Target, a JAB domain-containing protein from Bacillales: MVQEVEARYVIRCPEDAAKTAARFIGDDDREVFFVMCLNTKNEVVAVHRCHVGALNMSVVHPREVFKVAILNNAASIIVAHQYPSGNVTPSREDVEITQRLAETGKIIGIEVLDHVIINYKAEYTSLRERGVFLE

Starting binder, a 120-residue nanobody: QVQLVESGGGLVQPGGSLRLSCAASGFTLSKYWTSWVRQAPGEGFEWVSSINAGGFTRDGDSAKGRFTTSRDDAKNTLYLQMSNLQPEDTGVYYCATILGFDEDDIYISWGQGTQVTVSS

Modelled complex:
Amino acid sequence: MVQEVEARYVIRCPEDAAKTAARFIGDDDREVFFVMCLNTKNEVVAVHRCHVGALNMSVVHPREVFKVAILNNAASIIVAHQYPSGNVTPSREDVEITQRLAETGKIIGIEVLDHVIINYKAEYTSLRERGVFLE
Amino acid sequence: QVQLVESGGGLVQPGGSLRLSCAASGFTLSKYWTSWVRQAPGEGFEWVSSINAGGFTRDGDSAKGRFTTSRDDAKNTLYLQMSNLQPEDTGVYYCATILGFDEDDIYISWGQGTQVTVSS
């Protein structure tokens, strides 16, 4: 599900990303993966909320992330992940998907600026600050 | 059936120019997102530029001001005009088109690449 953004949110730092993602994730009590598409001025131009689906449905797939990014002509993206438990510690799967997204972004030319794990208390972990992105 | 073929590479001196071509067959290039990507020996891929279906281009940091990407829809061919080439531009240049999405990943068609060597 893709939501067009009526207000311009500018992302300058991981905290901006977390606050913006929290607005679009809201009070959902399920695990949610969230894609923010940015233009060349780091303004959010589209938001995609990935549904976890049925009980055994897996994590967000790179195809879904970049399909949205391509359709919205994104210059870059930020991904956000909420766990209902409130835990902002990255899982091994979070690290692995982040690295896959980053590598694909280098080929396509849609940079993945960060992956932030957030909770309802507005706490977050930035995987870029954790050194997950290989520079 | 689907094919991308790069050409136009070669040996040039620093400051020189080259025009690379990427001829597409088996599909209409202007319906897809295509990137120029390069790889130096022993290094990973570096994004050079992209063009979307509408013809809008975006350049990577290394390409800005020196390289121009264009597409000739009648010839189903993508071009990379490179100028002021430097030794760090040496590598194999590929075009890569995102043709679709499968169950596990993004389906990208690659050409075989064309060698660009900038030698002092």

Residues are numbered sequentially along each chain, not by an antibody scheme. All structures and binding outcomes described here were computational estimates, and none was measured.

The site was a largely hydrophobic patch formed by two helical stretches of the target, one carrying Pro62, Arg63, Phe66, Lys67 and Ile70, the other Arg100, Thr104, Ile107 and Ile108. Loop residues His61, Asn73, Ala74, Gly109 and Ile110 bordered it, along with Ala75 on a strand. In the starting model, the nanobody's CDR1 and CDR2 lay near target Ile108 and the neighbouring loops, its framework covered Ile107 and Gly109, and its CDR3 extended toward Arg63 and Arg100. Each variant was made from the running best, initially the starting design, and compared with it.

The first variant changed tryptophan 33 to serine in CDR1 and phenylalanine 101 to isoleucine in CDR3, and was predicted to impair binding. Binder Trp33 had rested against target Ile70, Ile108 and Ile110 and hydrogen-bonded to the Ile108 backbone, while binder Phe101 had covered Arg63, Lys67 and Ile70. The variant could not be placed reliably on the target. Removing both rings probably cost too much buried surface, although their separate effects were unknown.

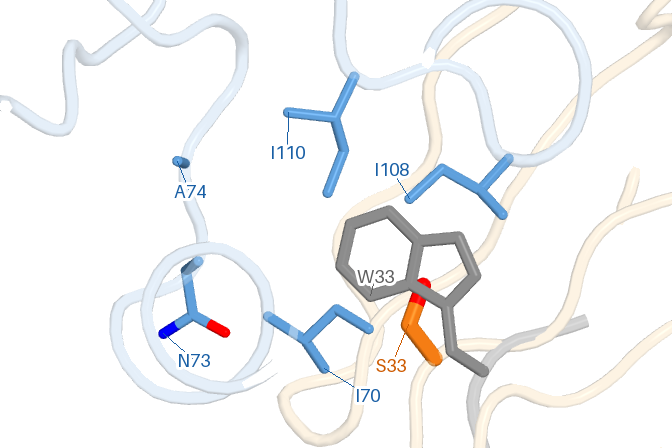
Tryptophan 33 to serine near target Ile70, Ile108 and Ile110, with the old side chain in gray, the new one in orange and target residues in blue. Dashes in these pictures mark polar contacts in a single prediction; some don't hold up in repeat predictions, and the text doesn't count them.

Changing aspartate 105 to glutamate in CDR3 was predicted to leave binding about the same. The aspartate had only grazed target Pro62, Arg63 and Arg100, whereas glutamate, one methylene longer, formed a salt bridge with Arg100. The new ion pair may have done little more than repay the cost of shedding water and fixing a flexible side chain. The starting design was kept.

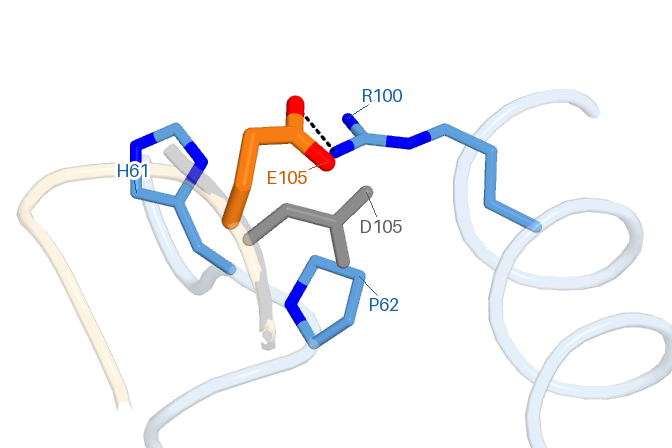
Aspartate 105 to glutamate beside target His61, Pro62 and Arg100.

Tryptophan 33 to phenylalanine, combined with phenylalanine 101 to valine, was predicted to impair binding. No dependable binding mode emerged, and neither substitution was kept. Phenylalanine left a ring at binder position 33 but had no donor for the hydrogen bond to the target Ile108 backbone. Valine offered much less surface to target Arg63, Lys67 and Ile70, so either change could have been responsible.

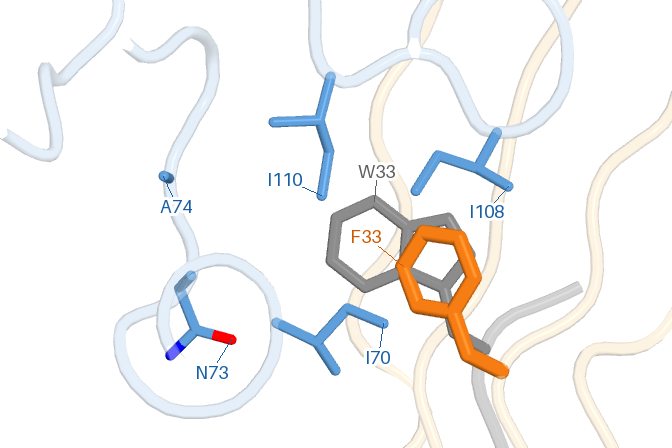
Tryptophan 33 to phenylalanine among target Ile70, Asn73, Ile108 and Ile110.

Shortening isoleucine 106 to valine in CDR3 was predicted to improve binding. Isoleucine had packed against target Phe66; valine kept that contact and added Thr104, while binder Asp104 came to rest on target His61. Losing a carbon yet gaining contacts suggested that the smaller branched side chain let the loop settle closer to the two helices. This variant became the running best.

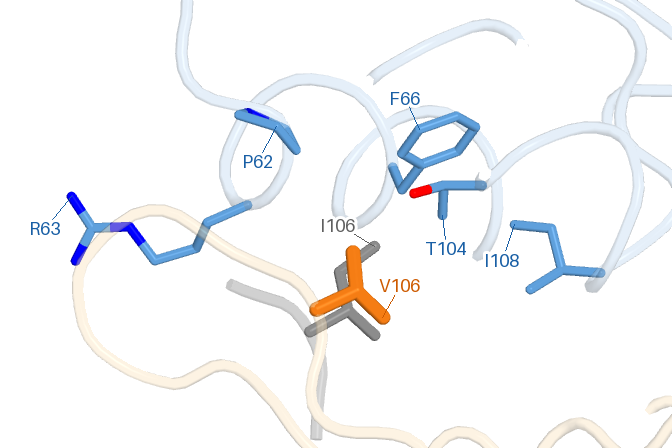
Isoleucine 106 to valine near target Pro62, Phe66 and Thr104.

A variant pairing serine 50 to proline in CDR2 with aspartate 104 to methionine in CDR3 was predicted to impair binding severely. Binder Ser50 had hydrogen-bonded to the backbone of target Ile108, and Asp104 had lain against His61. The new design had no trustworthy placement and was dropped. Proline may have distorted the nanobody's strand, and methionine removed a negative charge near target Arg63 and Arg100, but the pairing left the cause open.

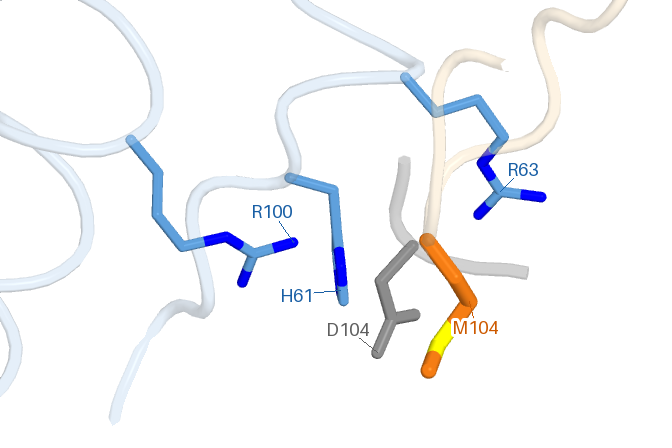
Aspartate 104 to methionine near target His61, Arg63 and Arg100, with the variant laid onto the earlier design's pose.

With serine 35 to valine in CDR1, the prediction was for improved binding. In the running best, the serine had hydrogen-bonded to the backbone of target Ile107 and Ile108; valine instead packed against Ile108. Binder Ser50 also lost its hydrogen bond to that residue, and binder Arg58 gained contact with target Thr40. A snug nonpolar contact appeared to be worth more here than the lost hydrogen bonds, perhaps because burying a hydroxyl carries a desolvation cost. Val35 joined Val106 in the running best.

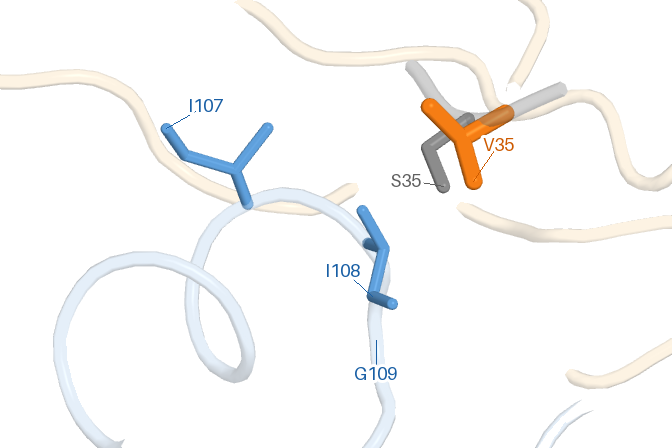
Serine 35 to valine beside target Ile107, Ile108 and Gly109.

Enlarging the same position, valine 35 to leucine, was predicted to impair binding sharply. Leucine still touched target Ile108, but binder Trp33 lost its hydrogen bond to that residue's backbone. Binder Arg58 also shifted, leaving Thr40 and the Asn73 backbone for the backbone of Gly109. The likely explanation was limited room: valine fitted, whereas the longer leucine displaced its neighbours. Val35 was retained.

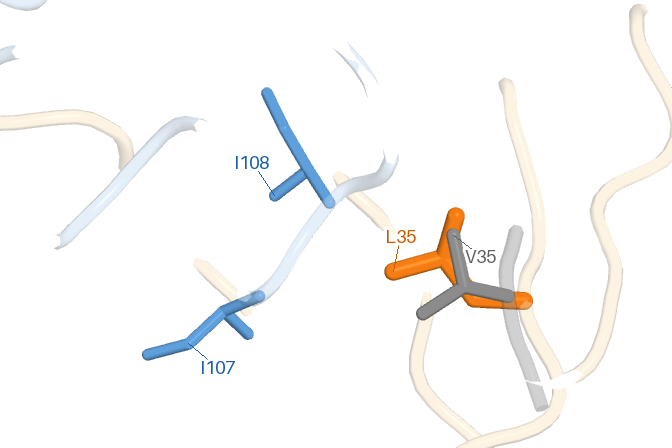
Valine 35 to leucine next to target Ile107 and Ile108.

Arginine 58 to glycine in CDR2, together with aspartate 104 to lysine, was predicted to impair binding greatly. Binder Arg58 had packed against target Thr40 and Ala75 and hydrogen-bonded to the backbone of Asn73 and Ala74, while Asp104 had made only glancing contacts around His61, Pro62, Arg63 and Arg100. The variant's position on the target was uncertain, and it was set aside. Glycine removed a long hydrogen-bond donor and lysine brought positive charge near two target arginines, both plausible penalties.

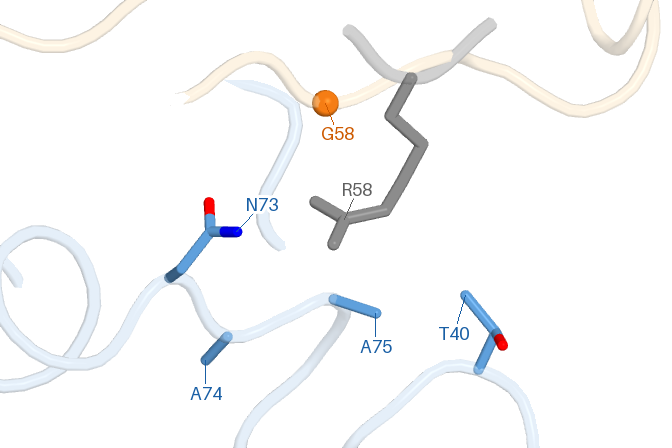
Arginine 58 to glycine near target Thr40, Asn73, Ala74 and Ala75.

On its own, tryptophan 33 to leucine was predicted to impair binding. Tryptophan had by then been touching target Ile70, Asn73 and Ile110 and hydrogen-bonding to the Ile108 backbone; leucine reached only Ile70. Binder Arg58 again traded Thr40 and Asn73 for Gly109. This single substitution suggested that hydrophobicity was not enough at position 33, and that breadth, a suitably placed donor or both mattered. Trp33 stayed.

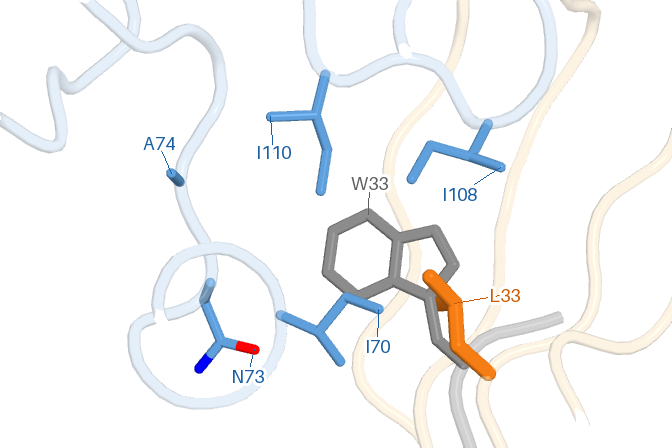
Tryptophan 33 to leucine near target Ile70, Asn73, Ile108 and Ile110.

Serine 50 to aspartate was predicted to impair binding heavily. The serine had been only marginally in contact with target Ile108, yet the variant yielded no convincing complex and was discarded. Lost contacts therefore explained little. More plausibly, a carboxylate was costly to bury beside a nonpolar side chain and backbone carbonyls. Together with the proline variant, this suggested that the position was best left to a small, neutral residue compatible with the strand.

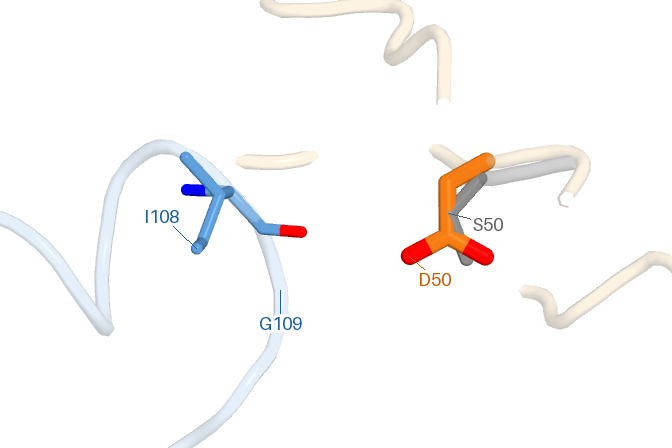
Serine 50 to aspartate near target Ile108 and Gly109, with the variant laid onto the earlier design's pose.

Combining tryptophan 33 to tyrosine with glycine 100 to tryptophan in CDR3 was predicted to improve binding. Binder Tyr33 packed against target Ile70, Ile108 and Ile110 and preserved the hydrogen bond to the Ile108 backbone, as suited a ring bearing a donor. Where glycine had made no lasting contact, binder Trp100 now spread over target Arg63, Lys67 and Ile70; an indole is well suited to the aliphatic parts of such side chains. Binder Phe101 gave up Lys67, and Arg58 moved from Thr40 and Asn73 to Gly109. Neither substitution could be credited alone, and both entered the running best.

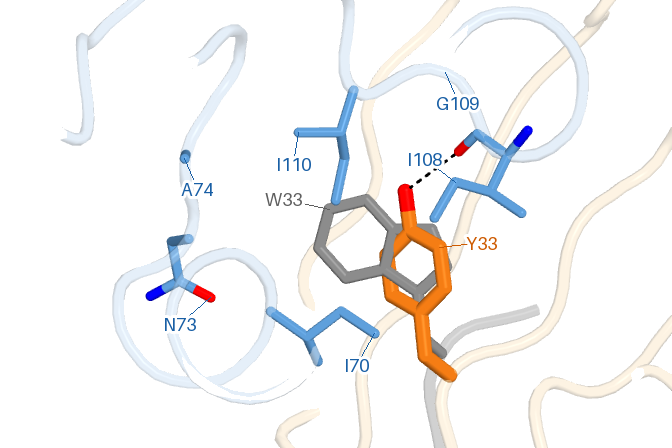
Tryptophan 33 to tyrosine beside target Ile70, Ile108, Gly109 and Ile110.

Two CDR3 substitutions, isoleucine 98 to valine and phenylalanine 101 to glutamine, were together predicted to improve binding. Binder Ile98 had touched target Ile70 and Ile108, and valine kept only Ile70. Position 101 had no persistent target contact before or after, Trp100 having taken over its former patch. The gains lay elsewhere: the backbones of binder Trp100 and Asp104 formed hydrogen bonds with target Arg63, and Asp104 also hydrogen-bonded to His61. The loop may have seated better, though the contacts did not show which substitution helped. Both were carried forward.

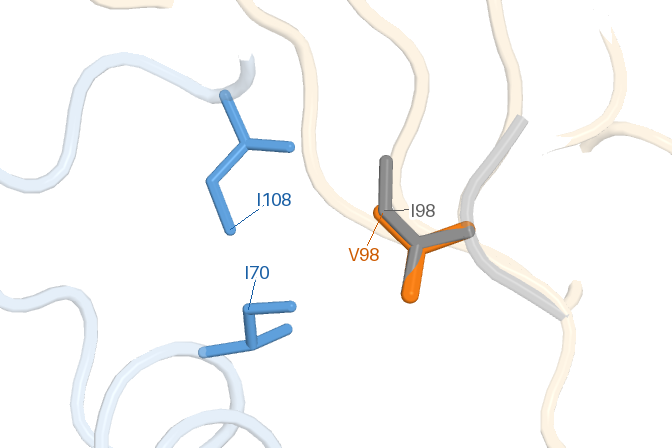
Isoleucine 98 to valine near target Ile70 and Ile108.

Arginine 58 to aspartate, with the binder's isoleucine 108 to leucine in CDR3, was predicted to impair binding substantially. Arginine had packed against target Ala75 and hydrogen-bonded to the Gly109 backbone, whereas aspartate made no stable contact. Binder position 108 only skimmed target Ile107 and Ile108 with either side chain. Binder Val106 gained contact with Arg63, but Trp100 lost its hydrogen bond there and Asp104 left His61. Replacing a long donor with a short acid was the more obvious suspect, though it was not tested alone. The running best was unchanged.

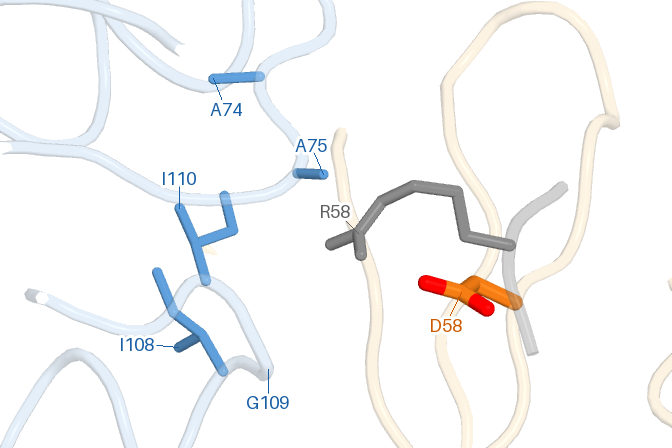
Arginine 58 to aspartate near target Ala74, Ala75 and Gly109.

The prediction for arginine 58 to serine plus valine 98 to alanine was greatly impaired binding. No reliable complex was obtained, and the variant was not kept. Serine was presumably too short to reproduce the arginine's contacts with target Ala75 and Gly109, and alanine offered less surface to Ile70. Every replacement of binder Arg58 had fared much worse, but always alongside a second substitution.

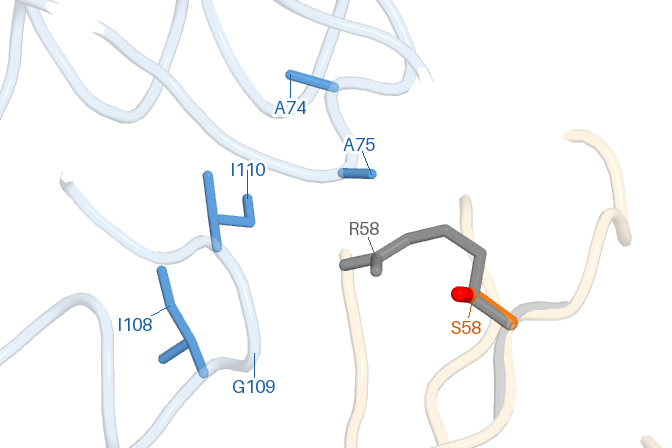
Arginine 58 to serine near target Ala74, Ala75 and Gly109, with the variant laid onto the earlier design's pose.

Changing aspartate 105 to threonine was predicted to impair binding. In the running best, binder Asp105 now packed against target Pro62 and formed a salt bridge with Arg100; threonine merely brushed Arg63. The backbone hydrogen bonds from binder Trp100 and Asp104 to Arg63 disappeared too, although Trp100 gained contact with Phe66. Since glutamate had earlier been tolerated, the negative charge seemed to be what helped hold this part of the loop. Asp105 was retained.

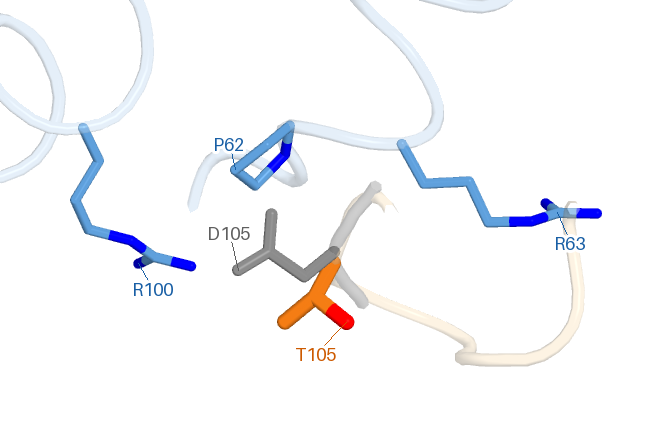
Aspartate 105 to threonine beside target Pro62, Arg63 and Arg100.

The best design overall was the variant that introduced Val98 and Gln101, which also carried Tyr33, Val35, Trp100 and Val106. It was predicted to bind far better than the starting design, and its interface was modelled with confidence.

Final sequence: QVQLVESGGGLVQPGGSLRLSCAASGFTLSKYYTVWVRQAPGEGFEWVSSINAGGFTRDGDSAKGRFTTSRDDAKNTLYLQMSNLQPEDTGVYYCATVLWQDEDDVYISWGQGTQVTVSS

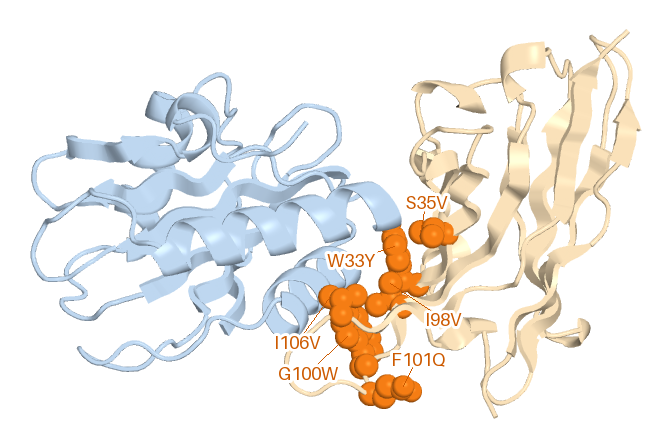
The whole final complex, with the target in pale blue, the binder in pale orange and the side chains that differ from the start as orange spheres.

The predictions favored a binder that covered the target's hydrophobic patch closely without crowding it. Around target Ile70 and Ile108, that meant an aromatic hydrogen-bond donor at binder position 33 and compact valines at 35 and 98, with framework Phe45, Trp47 and Trp110 covering target Ile107 through Gly109. Valine at binder 106 suited target Pro62, Phe66 and Thr104. A large ring lay over target Arg63, Lys67 and Ile70, and once binder Trp100 supplied it, position 101 could be polar.

At the rim, the predictions favored keeping binder Arg58 near target Ala75 and Gly109, Asp104 by His61 and an acid at 105 facing Arg100, with the CDR3 backbone hydrogen-bonded to Arg63. The main things they argued against were leucine at binder 33 or 35, aspartate at 50 and loss of the charge at 105. Proline at 50 and replacements of Arg58 or Asp104 also looked unfavorable, though that evidence came only from paired substitutions.